Edits to a nanobody directed at a DUF2203 family protein

The starting design is a 112-residue nanobody (VHH) modelled against a mainly helical site on a DUF2203 family protein from a Chloroflexota bacterium. All structures and changes in binding described here are predictions, not measurements.

Target sequence: MPSDLASRIERFAEMAEDLEAYLDERAELVELFIRRELIEDALRAGAELAAADRARLDAADAKLLRRRRRLLRRFPELFEDRPADVPRVYWWWYLDEGPRVREEPVAGAKER

Starting design: EVQLVESGGGLVQAGGSLRLSCVASGIPLRLSLLAWYRQPPGNERDWVATIIGNIIDYADSVKGRFTVSRDNAKNTLYLQMNSLEPEDTATYYCWDKIDDIWGQGTLVTVSS

The two are predicted to dock like this:
Amino acid sequence: MPSDLASRIERFAEMAEDLEAYLDERAELVELFIRRELIEDALRAGAELAAADRARLDAADAKLLRRRRRLLRRFPELFEDRPADVPRVYWWWYLDEGPRVREEPVAGAKER
Amino acid sequence: EVQLVESGGGLVQAGGSLRLSCVASGIPLRLSLLAWYRQPPGNERDWVATIIGNIIDYADSVKGRFTVSRDNAKNTLYLQMNSLEPEDTATYYCWDKIDDIWGQGTLVTVSS
Repeated sequence: MPSDLASRIERFAEMAEDLEAYLDERAELVELFIRRELIEDALRAGAELAAADRARLDAADAKLLRRRRRLLRRFPELFEDRPADVPRVYWWWYLDEGPRVREEPVAGAKER
Repeated sequence: EVQLVESGGGLVQAGGSLRLSCVASGIPLRLSLLAWYRQPPGNERDWVATIIGNIIDYADSVKGRFTVSRDNAKNTLYLQMNSLEPEDTATYYCWDKIDDIWGQGTLVTVSS
């Protein structure tokens, strides 16, 4: 049975909270990334999110960004062999491009 | 809803080859964490291989003999099985870890 959005956020946040403990295998990191994609796609399709769930998602995203250098060091091939067709809005796939990968462009900004 | 349908099983002589298919619907293959499992008669399901984006991991018992690939246009995951041995006899399942969805399975029988 497919999980609802709140449950998917809770699972993603739990994995991100234990990021250092879960980085024994690259498959766990890719699972984290795929779960984040599903959340993003639901939000872009117009799913509503309670404030608490938004805060949980934001905290988890921030944890991922704070740990980007460790992720790059542990699993460099994940970013080197990134699928070519991954949209840039899925910024977690592009952590190798710097700490500002999530920030929206200021000049010429467009909707994501 | 996500559905997975396996096909391509059958009877094959030892040393032979088969290609299994897993057709996914309800989710783009790129957004899935898919795995092949197999269940030998009277035994538990054993992990065979996992595909996540461009990353493919294999169980030691099948490395070098089995190859996973995908066709995103057909939303289909493949398992190419070469140099089959009687120990490869099993029902083969495709599994989506994200939503915990299993296919119905396809039986592979390898005769000596």

Residues are numbered sequentially along each chain, not by an antibody scheme. In the binder's CDR1, Arg30 forms a salt bridge with target Glu37, Leu31 lies against target Glu37 and Leu38, and Leu33 rests on target Glu31. In CDR2, Ile52 meets target Val30 and Ile34, Asn54 meets target Pro83, and Ile55 meets target Arg26. In CDR3, Lys97 pairs with target Glu31, Ile98 covers target Arg35 and Leu38, and Asp99 pairs with target Arg8 while touching target Pro2. Every edit is to the binder, and each mutant is built from and compared with the current lead, initially the starting design.

1. Ser32 to Trp, Leu33 to Lys and Asn54 to Glu. The mutant's predicted binding underperforms the current lead. Ser32 only grazes target Ile34 in the lead, so tryptophan may lack room, while the other edits put charges where the binder meets target Glu31 and Pro83. The mutant cannot be placed reliably on the target, and no single edit can be blamed.

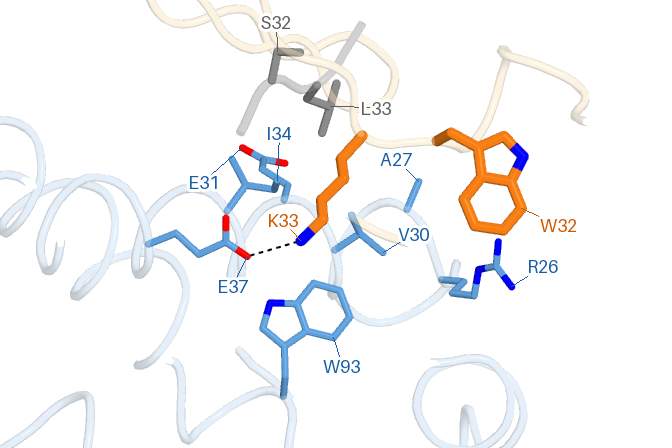
Leu33 to Lys and Ser32 to Trp near target Val30, Glu31 and Ile34, with old side chains in gray, new ones in orange and target residues in blue. The close-ups each come from a single predicted structure, whose polar contacts are dashed; the description keeps to bonds found in a majority of the models.

2. Arg30 to Tyr and Ile98 to Glu. This mutant is predicted to bind less strongly than the current lead. Tyrosine cannot reproduce the salt bridge to target Glu37, and glutamate brings a charge to the nonpolar contact with target Leu38 and Arg35. Either could matter, but the new contacts are too uncertain to read.

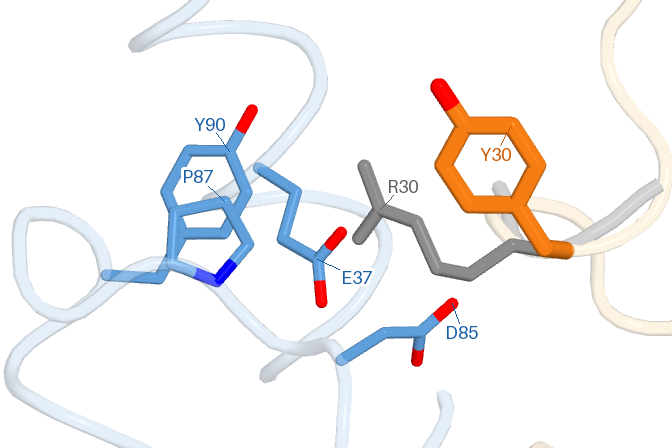
Arg30 to Tyr, overlaid on the lead's pose, with target Glu37, Pro87 and Tyr90.

3. Ile56 to Trp and Ile98 to Glu. The pair seems to hurt predicted binding, and no dependable binding position emerges. Ile56 only brushes target Arg26 in the lead. Glutamate at 98 might in principle pair with target Arg35, but its second appearance in a weaker mutant suggests that isoleucine's hydrocarbon surface is more useful.

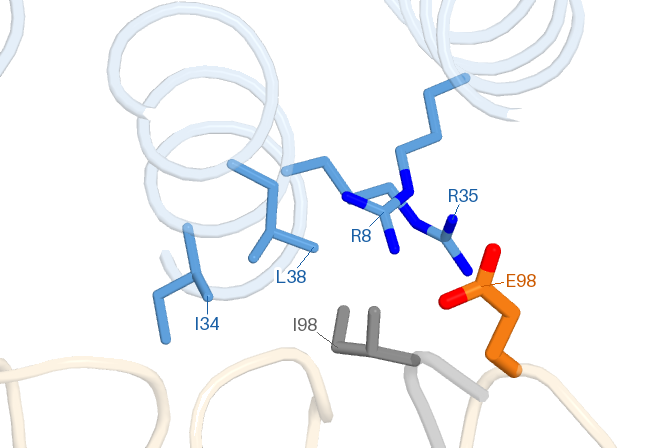
Ile98 to Glu with target Arg8, Ile34, Arg35 and Leu38.

4. Leu33 to Arg, Asn54 to Lys and Asp57 to Asn. Computed binding falls short of the current lead. The original residues touch target Glu31, Pro83 and, faintly, Ala27, respectively. Arginine at 33 looks complementary to target Glu31, yet may be too long for this spot. With three edits and an unresolved pose, that remains a guess.

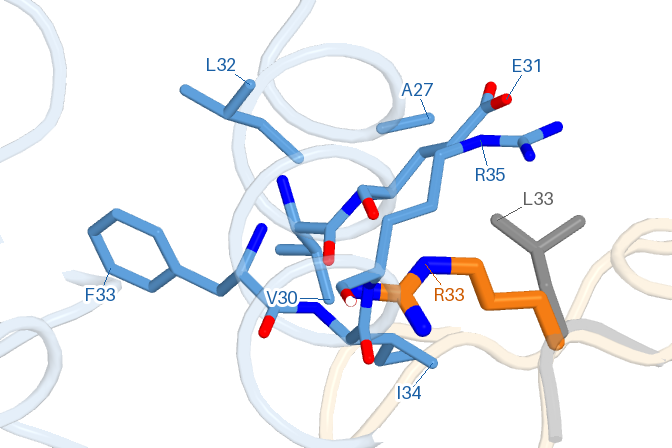
Leu33 to Arg, overlaid on the lead's pose, with target Val30, Glu31, Ile34 and Arg35.

5. Arg30 to Gln, Ser32 to Gly and Ile98 to His. The mutant is expected to bind more weakly than the current lead. Glutamine removes the charge facing target Glu37, glycine may loosen CDR1 beside target Ile34, and histidine puts a polar ring where isoleucine meets target Arg35 and Leu38. No trustworthy pose is available to separate these effects.

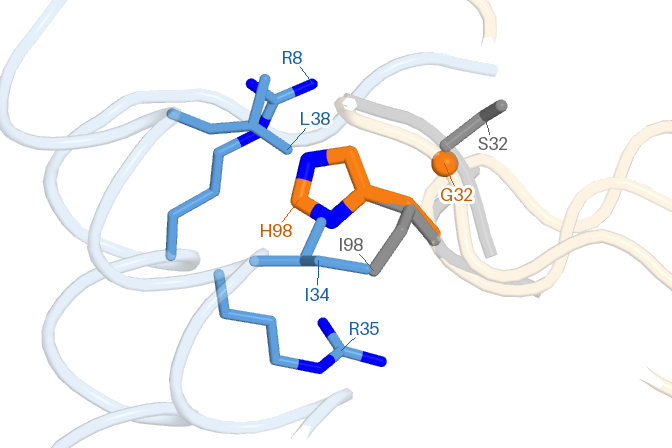
Ile98 to His and Ser32 to Gly, overlaid on the lead's pose, with target Ile34, Arg35 and Leu38.

6. Pro28 to Leu and Asn54 to Arg. These edits appear to reduce predicted binding. Pro28 has no persistent target contact, although its ring may help shape CDR1, and Asn54 rests against target Pro83. The mutant's placement is uncertain, so the contacts offer no explanation.

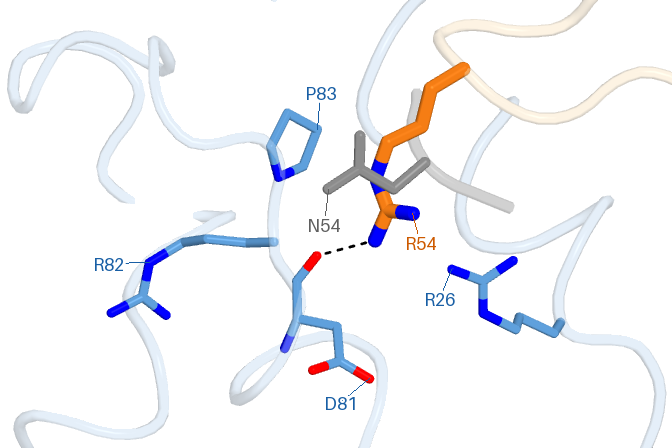
Asn54 to Arg with target Arg26, Asp81, Arg82 and Pro83.

7. Arg30 to Asn and Ile55 to Gln. In predicted binding, the mutant trails the current lead. Asparagine is too short and lacks the charge to replace the salt bridge with target Glu37, while glutamine offers less nonpolar surface to target Arg26. Both are plausible costs, though the model yields no reliable arrangement to check.

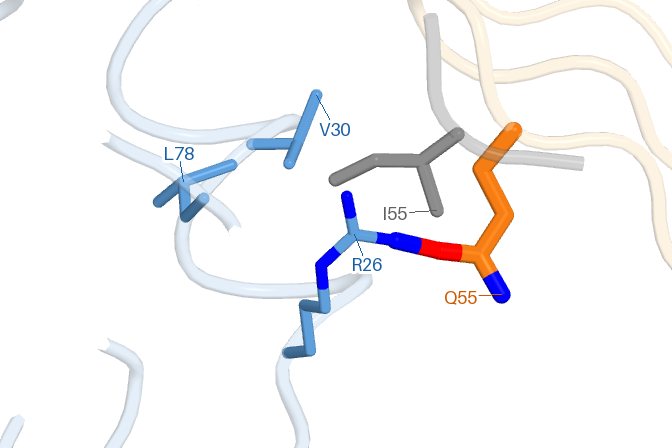
Ile55 to Gln with target Arg26, Val30 and Leu78.

8. Arg30 to Asp, Leu31 to Glu and Asn54 to Thr. Modelled binding is weaker than that of the current lead, and the pose is again unclear. Two acidic side chains replace residues that contact target Glu37, so repulsion is a reasonable inference. The effect of threonine, at the position beside target Pro83, cannot be separated out.

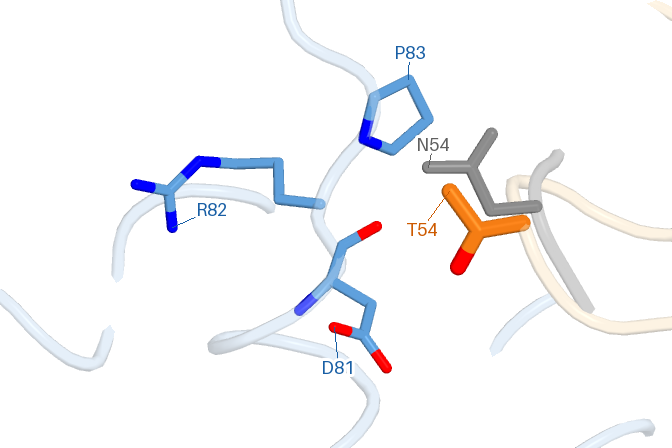
Asn54 to Thr, overlaid on the lead's pose, with target Asp81, Arg82 and Pro83.

9. Gly53 to Gln. The edit seems to help predicted binding. Glycine, with no side chain, hardly reaches target Pro83, whereas glutamine extends from CDR2 to lie across target Val30 and Ile34. Its methylene groups probably cover hydrophobic surface that was underused. This mutant becomes the current lead.

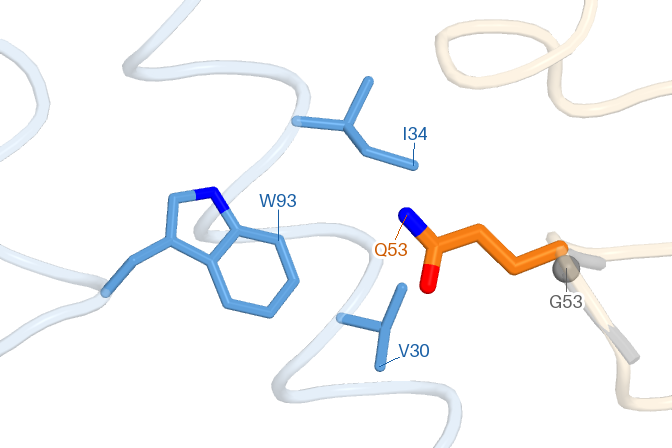
Gly53 to Gln, with the earlier binder overlaid on the new pose, near target Val30, Ile34 and Trp93.

10. Leu31 to Met and Ile55 to Thr. The mutant's computed binding underperforms the current lead. In the lead, Leu31 contacts target Glu37 and Leu38, and Ile55 sits against target Ala27. Methionine is more flexible and threonine smaller and more polar, so either may loosen the fit, but the mutant has no well-defined pose.

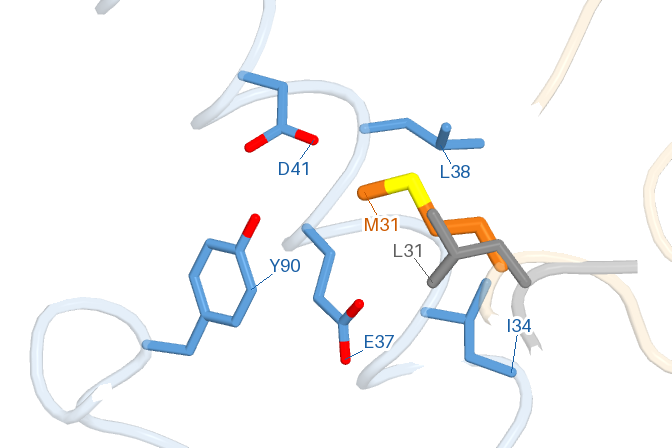
Leu31 to Met with target Ile34, Glu37, Leu38 and Asp41.

11. Leu33 to Ile and Asn54 to Lys. This mutant is predicted to bind more strongly than the current lead. Isoleucine keeps the contact with target Glu31 and adds one with target Ile34, perhaps because it branches nearer the backbone. Asn54 has no lasting contact in the lead, and lysine just reaches the oppositely charged target Asp81. The packing looks the likelier contributor, although neither edit is tested alone. Both are carried forward.

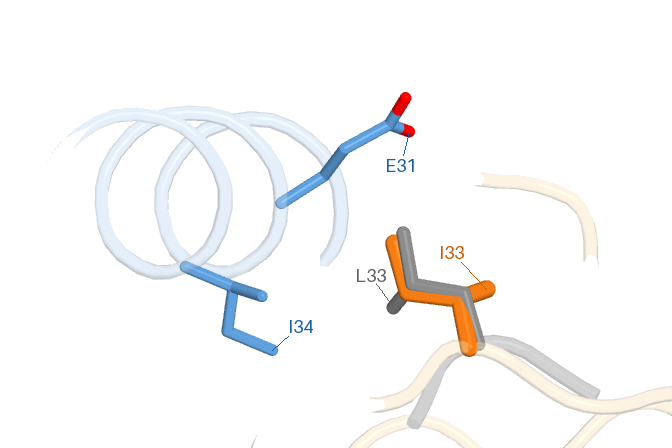
Leu33 to Ile with target Glu31 and Ile34.

12. Arg30 to Leu. The edit sharply reduces predicted binding. The salt bridge with target Glu37 disappears, and leucine offers only a glancing touch on target Ile34 in return. This isolated edit points to the charge pair as an anchor, consistent with the weaker mutants carrying tyrosine, glutamine, asparagine or aspartate here.

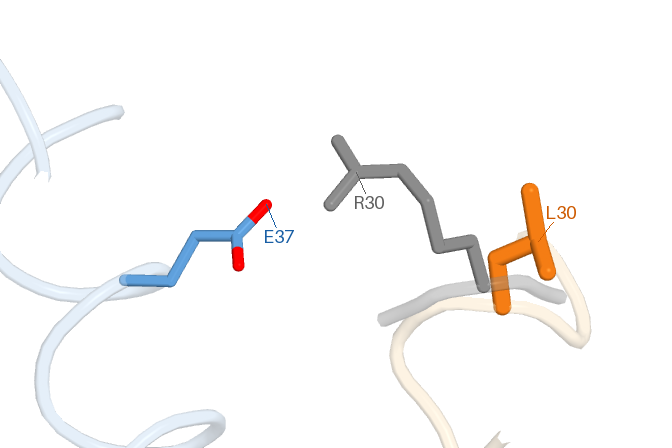
Arg30 to Leu with target Glu37.

13. Ser32 to Met and Gln53 to Tyr. Predicted binding falls below that of the current lead. Methionine loses serine's faint contact with target Ile34. Tyrosine keeps target Val30, reaches target Pro83 and hydrogen-bonds to the backbone of target Asp81, but it too leaves Ile34. The new loop contacts may not compensate for uncovering that helix residue.

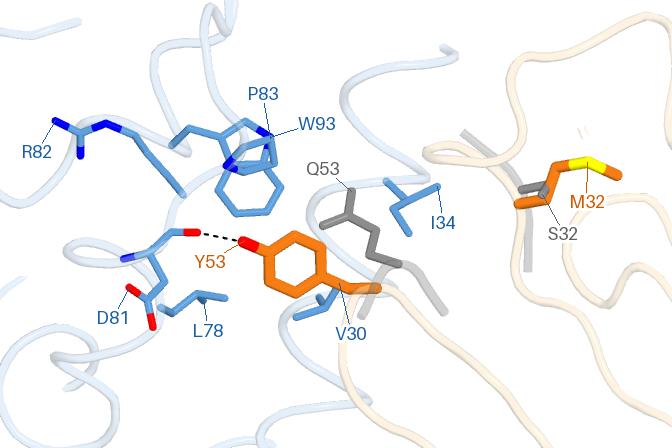
Gln53 to Tyr and Ser32 to Met with target Val30, Ile34, Asp81 and Pro83.

14. Ile55 to Glu. The mutant is expected to bind much less strongly than the current lead. Isoleucine rests on target Arg26 and Ala27, and glutamate exchanges this packing for a salt bridge with Arg26. Elsewhere, binder Ile98 gains a backbone hydrogen bond to target Arg35, while binder Gln53 loses target Ile34. The new polar contacts apparently cannot repay the lost packing, which also fits the mutants with glutamine or threonine at 55.

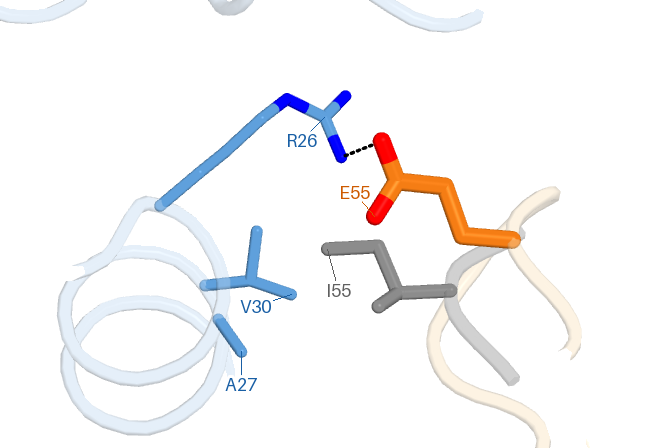
Ile55 to Glu with target Arg26, Ala27 and Val30.

15. Leu31 to Met. On its own, this edit seems to hurt predicted binding. Methionine touches target Glu37 and Leu38 just as leucine does, so the contacts do not explain the loss. It may add flexibility without gaining any interaction.

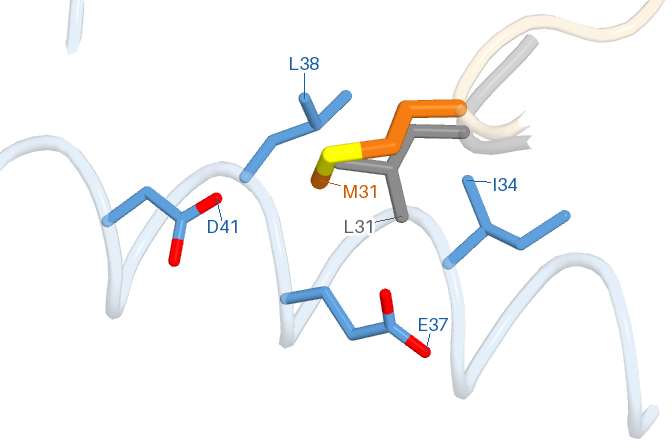
Leu31 to Met with target Glu37, Leu38, Ile34 and Asp41.

16. Ile27 to Val, Ile33 to His and Ile52 to Val. The mutant's modelled binding outperforms the current lead. Histidine gives up target Ile34 but both rests on target Glu31 and hydrogen-bonds to it, a plausible benefit of a compact polar ring. Val52 retains target Ala27 and Val30, and position 27 remains without a stable contact. Binder Leu31 picks up target Ile34, and binder Lys97 gains a salt bridge with target Glu28 while approaching the like-charged target Arg11. Credit cannot be divided, and all three edits enter the current lead.

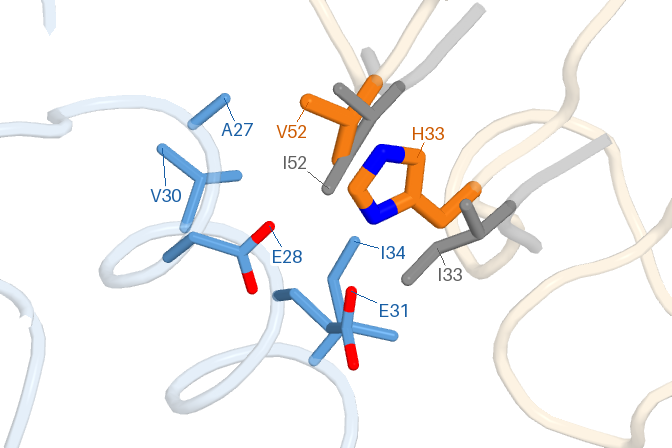
Ile52 to Val and Ile33 to His with target Ala27, Val30, Glu31 and Ile34.

17. Gln53 to Glu and Ile98 to Gln. This mutant is predicted to bind far more weakly than the current lead, and it has no credible pose. In the lead, Gln53 contacts target Val30, Ile34 and Trp93, and Ile98 contacts target Glu31, Ile34 and Arg35. Adding charge at one site and polarity at the other probably disfavors covering the hydrophobic surface around Ile34.

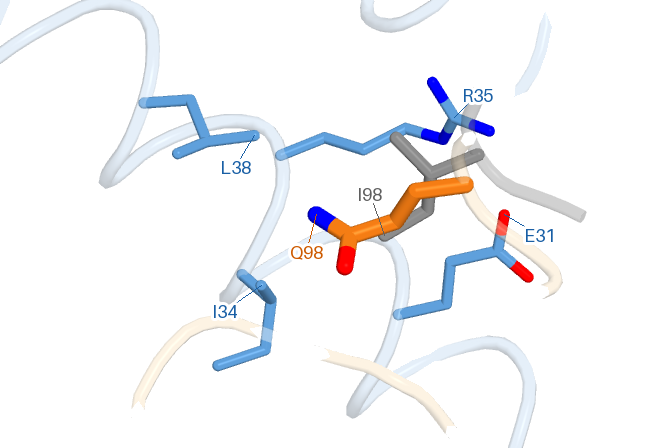
Ile98 to Gln with target Glu31, Ile34, Arg35 and Leu38.

18. Leu31 to Gln and Val52 to Ile. The pair appears to improve predicted binding. Glutamine gives up target Ile34 but keeps target Leu38 and hydrogen-bonds to target Glu37 and Asp41, which neither leucine nor methionine can do with its side chain. The restored Ile52 adds target Glu31 to its contacts with Ala27 and Val30, while binder Gln53 loses target Trp93. Either edit may account for the gain, and both are kept.

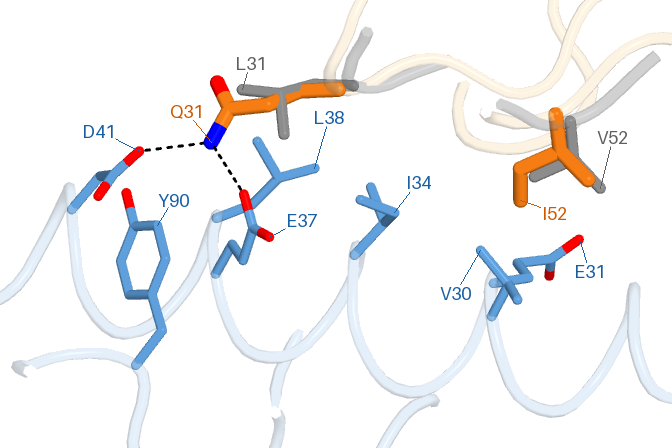
Leu31 to Gln and Val52 to Ile with target Val30, Glu31, Glu37, Leu38 and Asp41.

Mutant 18 is the best design overall, with a confidently modelled interface and predicted binding far better than at the start. Its net edits are Ile27 to Val, Leu31 to Gln, Leu33 to His, Gly53 to Gln and Asn54 to Lys.

Final design: EVQLVESGGGLVQAGGSLRLSCVASGVPLRQSHLAWYRQPPGNERDWVATIIQKIIDYADSVKGRFTVSRDNAKNTLYLQMNSLEPEDTATYYCWDKIDDIWGQGTLVTVSS

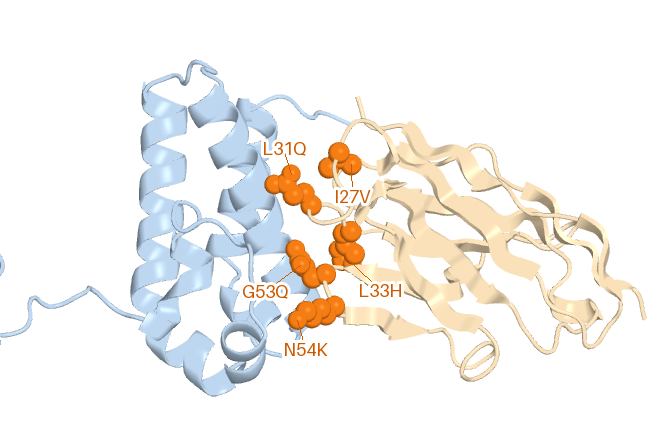
The whole final complex, with the target in pale blue, the binder in pale orange and side chains that differ from the start as orange spheres.

The predictions favor a binder that covers the target's helical face around Ala27, Val30, Ile34 and Leu38 and pairs with the charges along it. Single edits give the clearest support to binder Arg30, opposite target Glu37, nonpolar Ile55 against target Arg26 and Ala27, and neutral Gln53 over target Val30. Combined edits suggest isoleucine at binder positions 52 and 98, with uncharged hydrogen-bond donors facing the target's acids: Gln31 for Glu37 and Asp41, and His33 for Glu31. Binder Lys97 pairs with target Glu28 and Glu31, despite lying near target Arg35, and binder Asp99 pairs with target Arg8, but neither position is varied.

The predictions disfavor removing binder Arg30, methionine at 31, and trading the packing at 55 for a salt bridge. Less certainly, since these edits come only in combinations, they argue against replacing Ser32, acids at 30, 31 or 53, long basic side chains at 33, and polar residues at 98.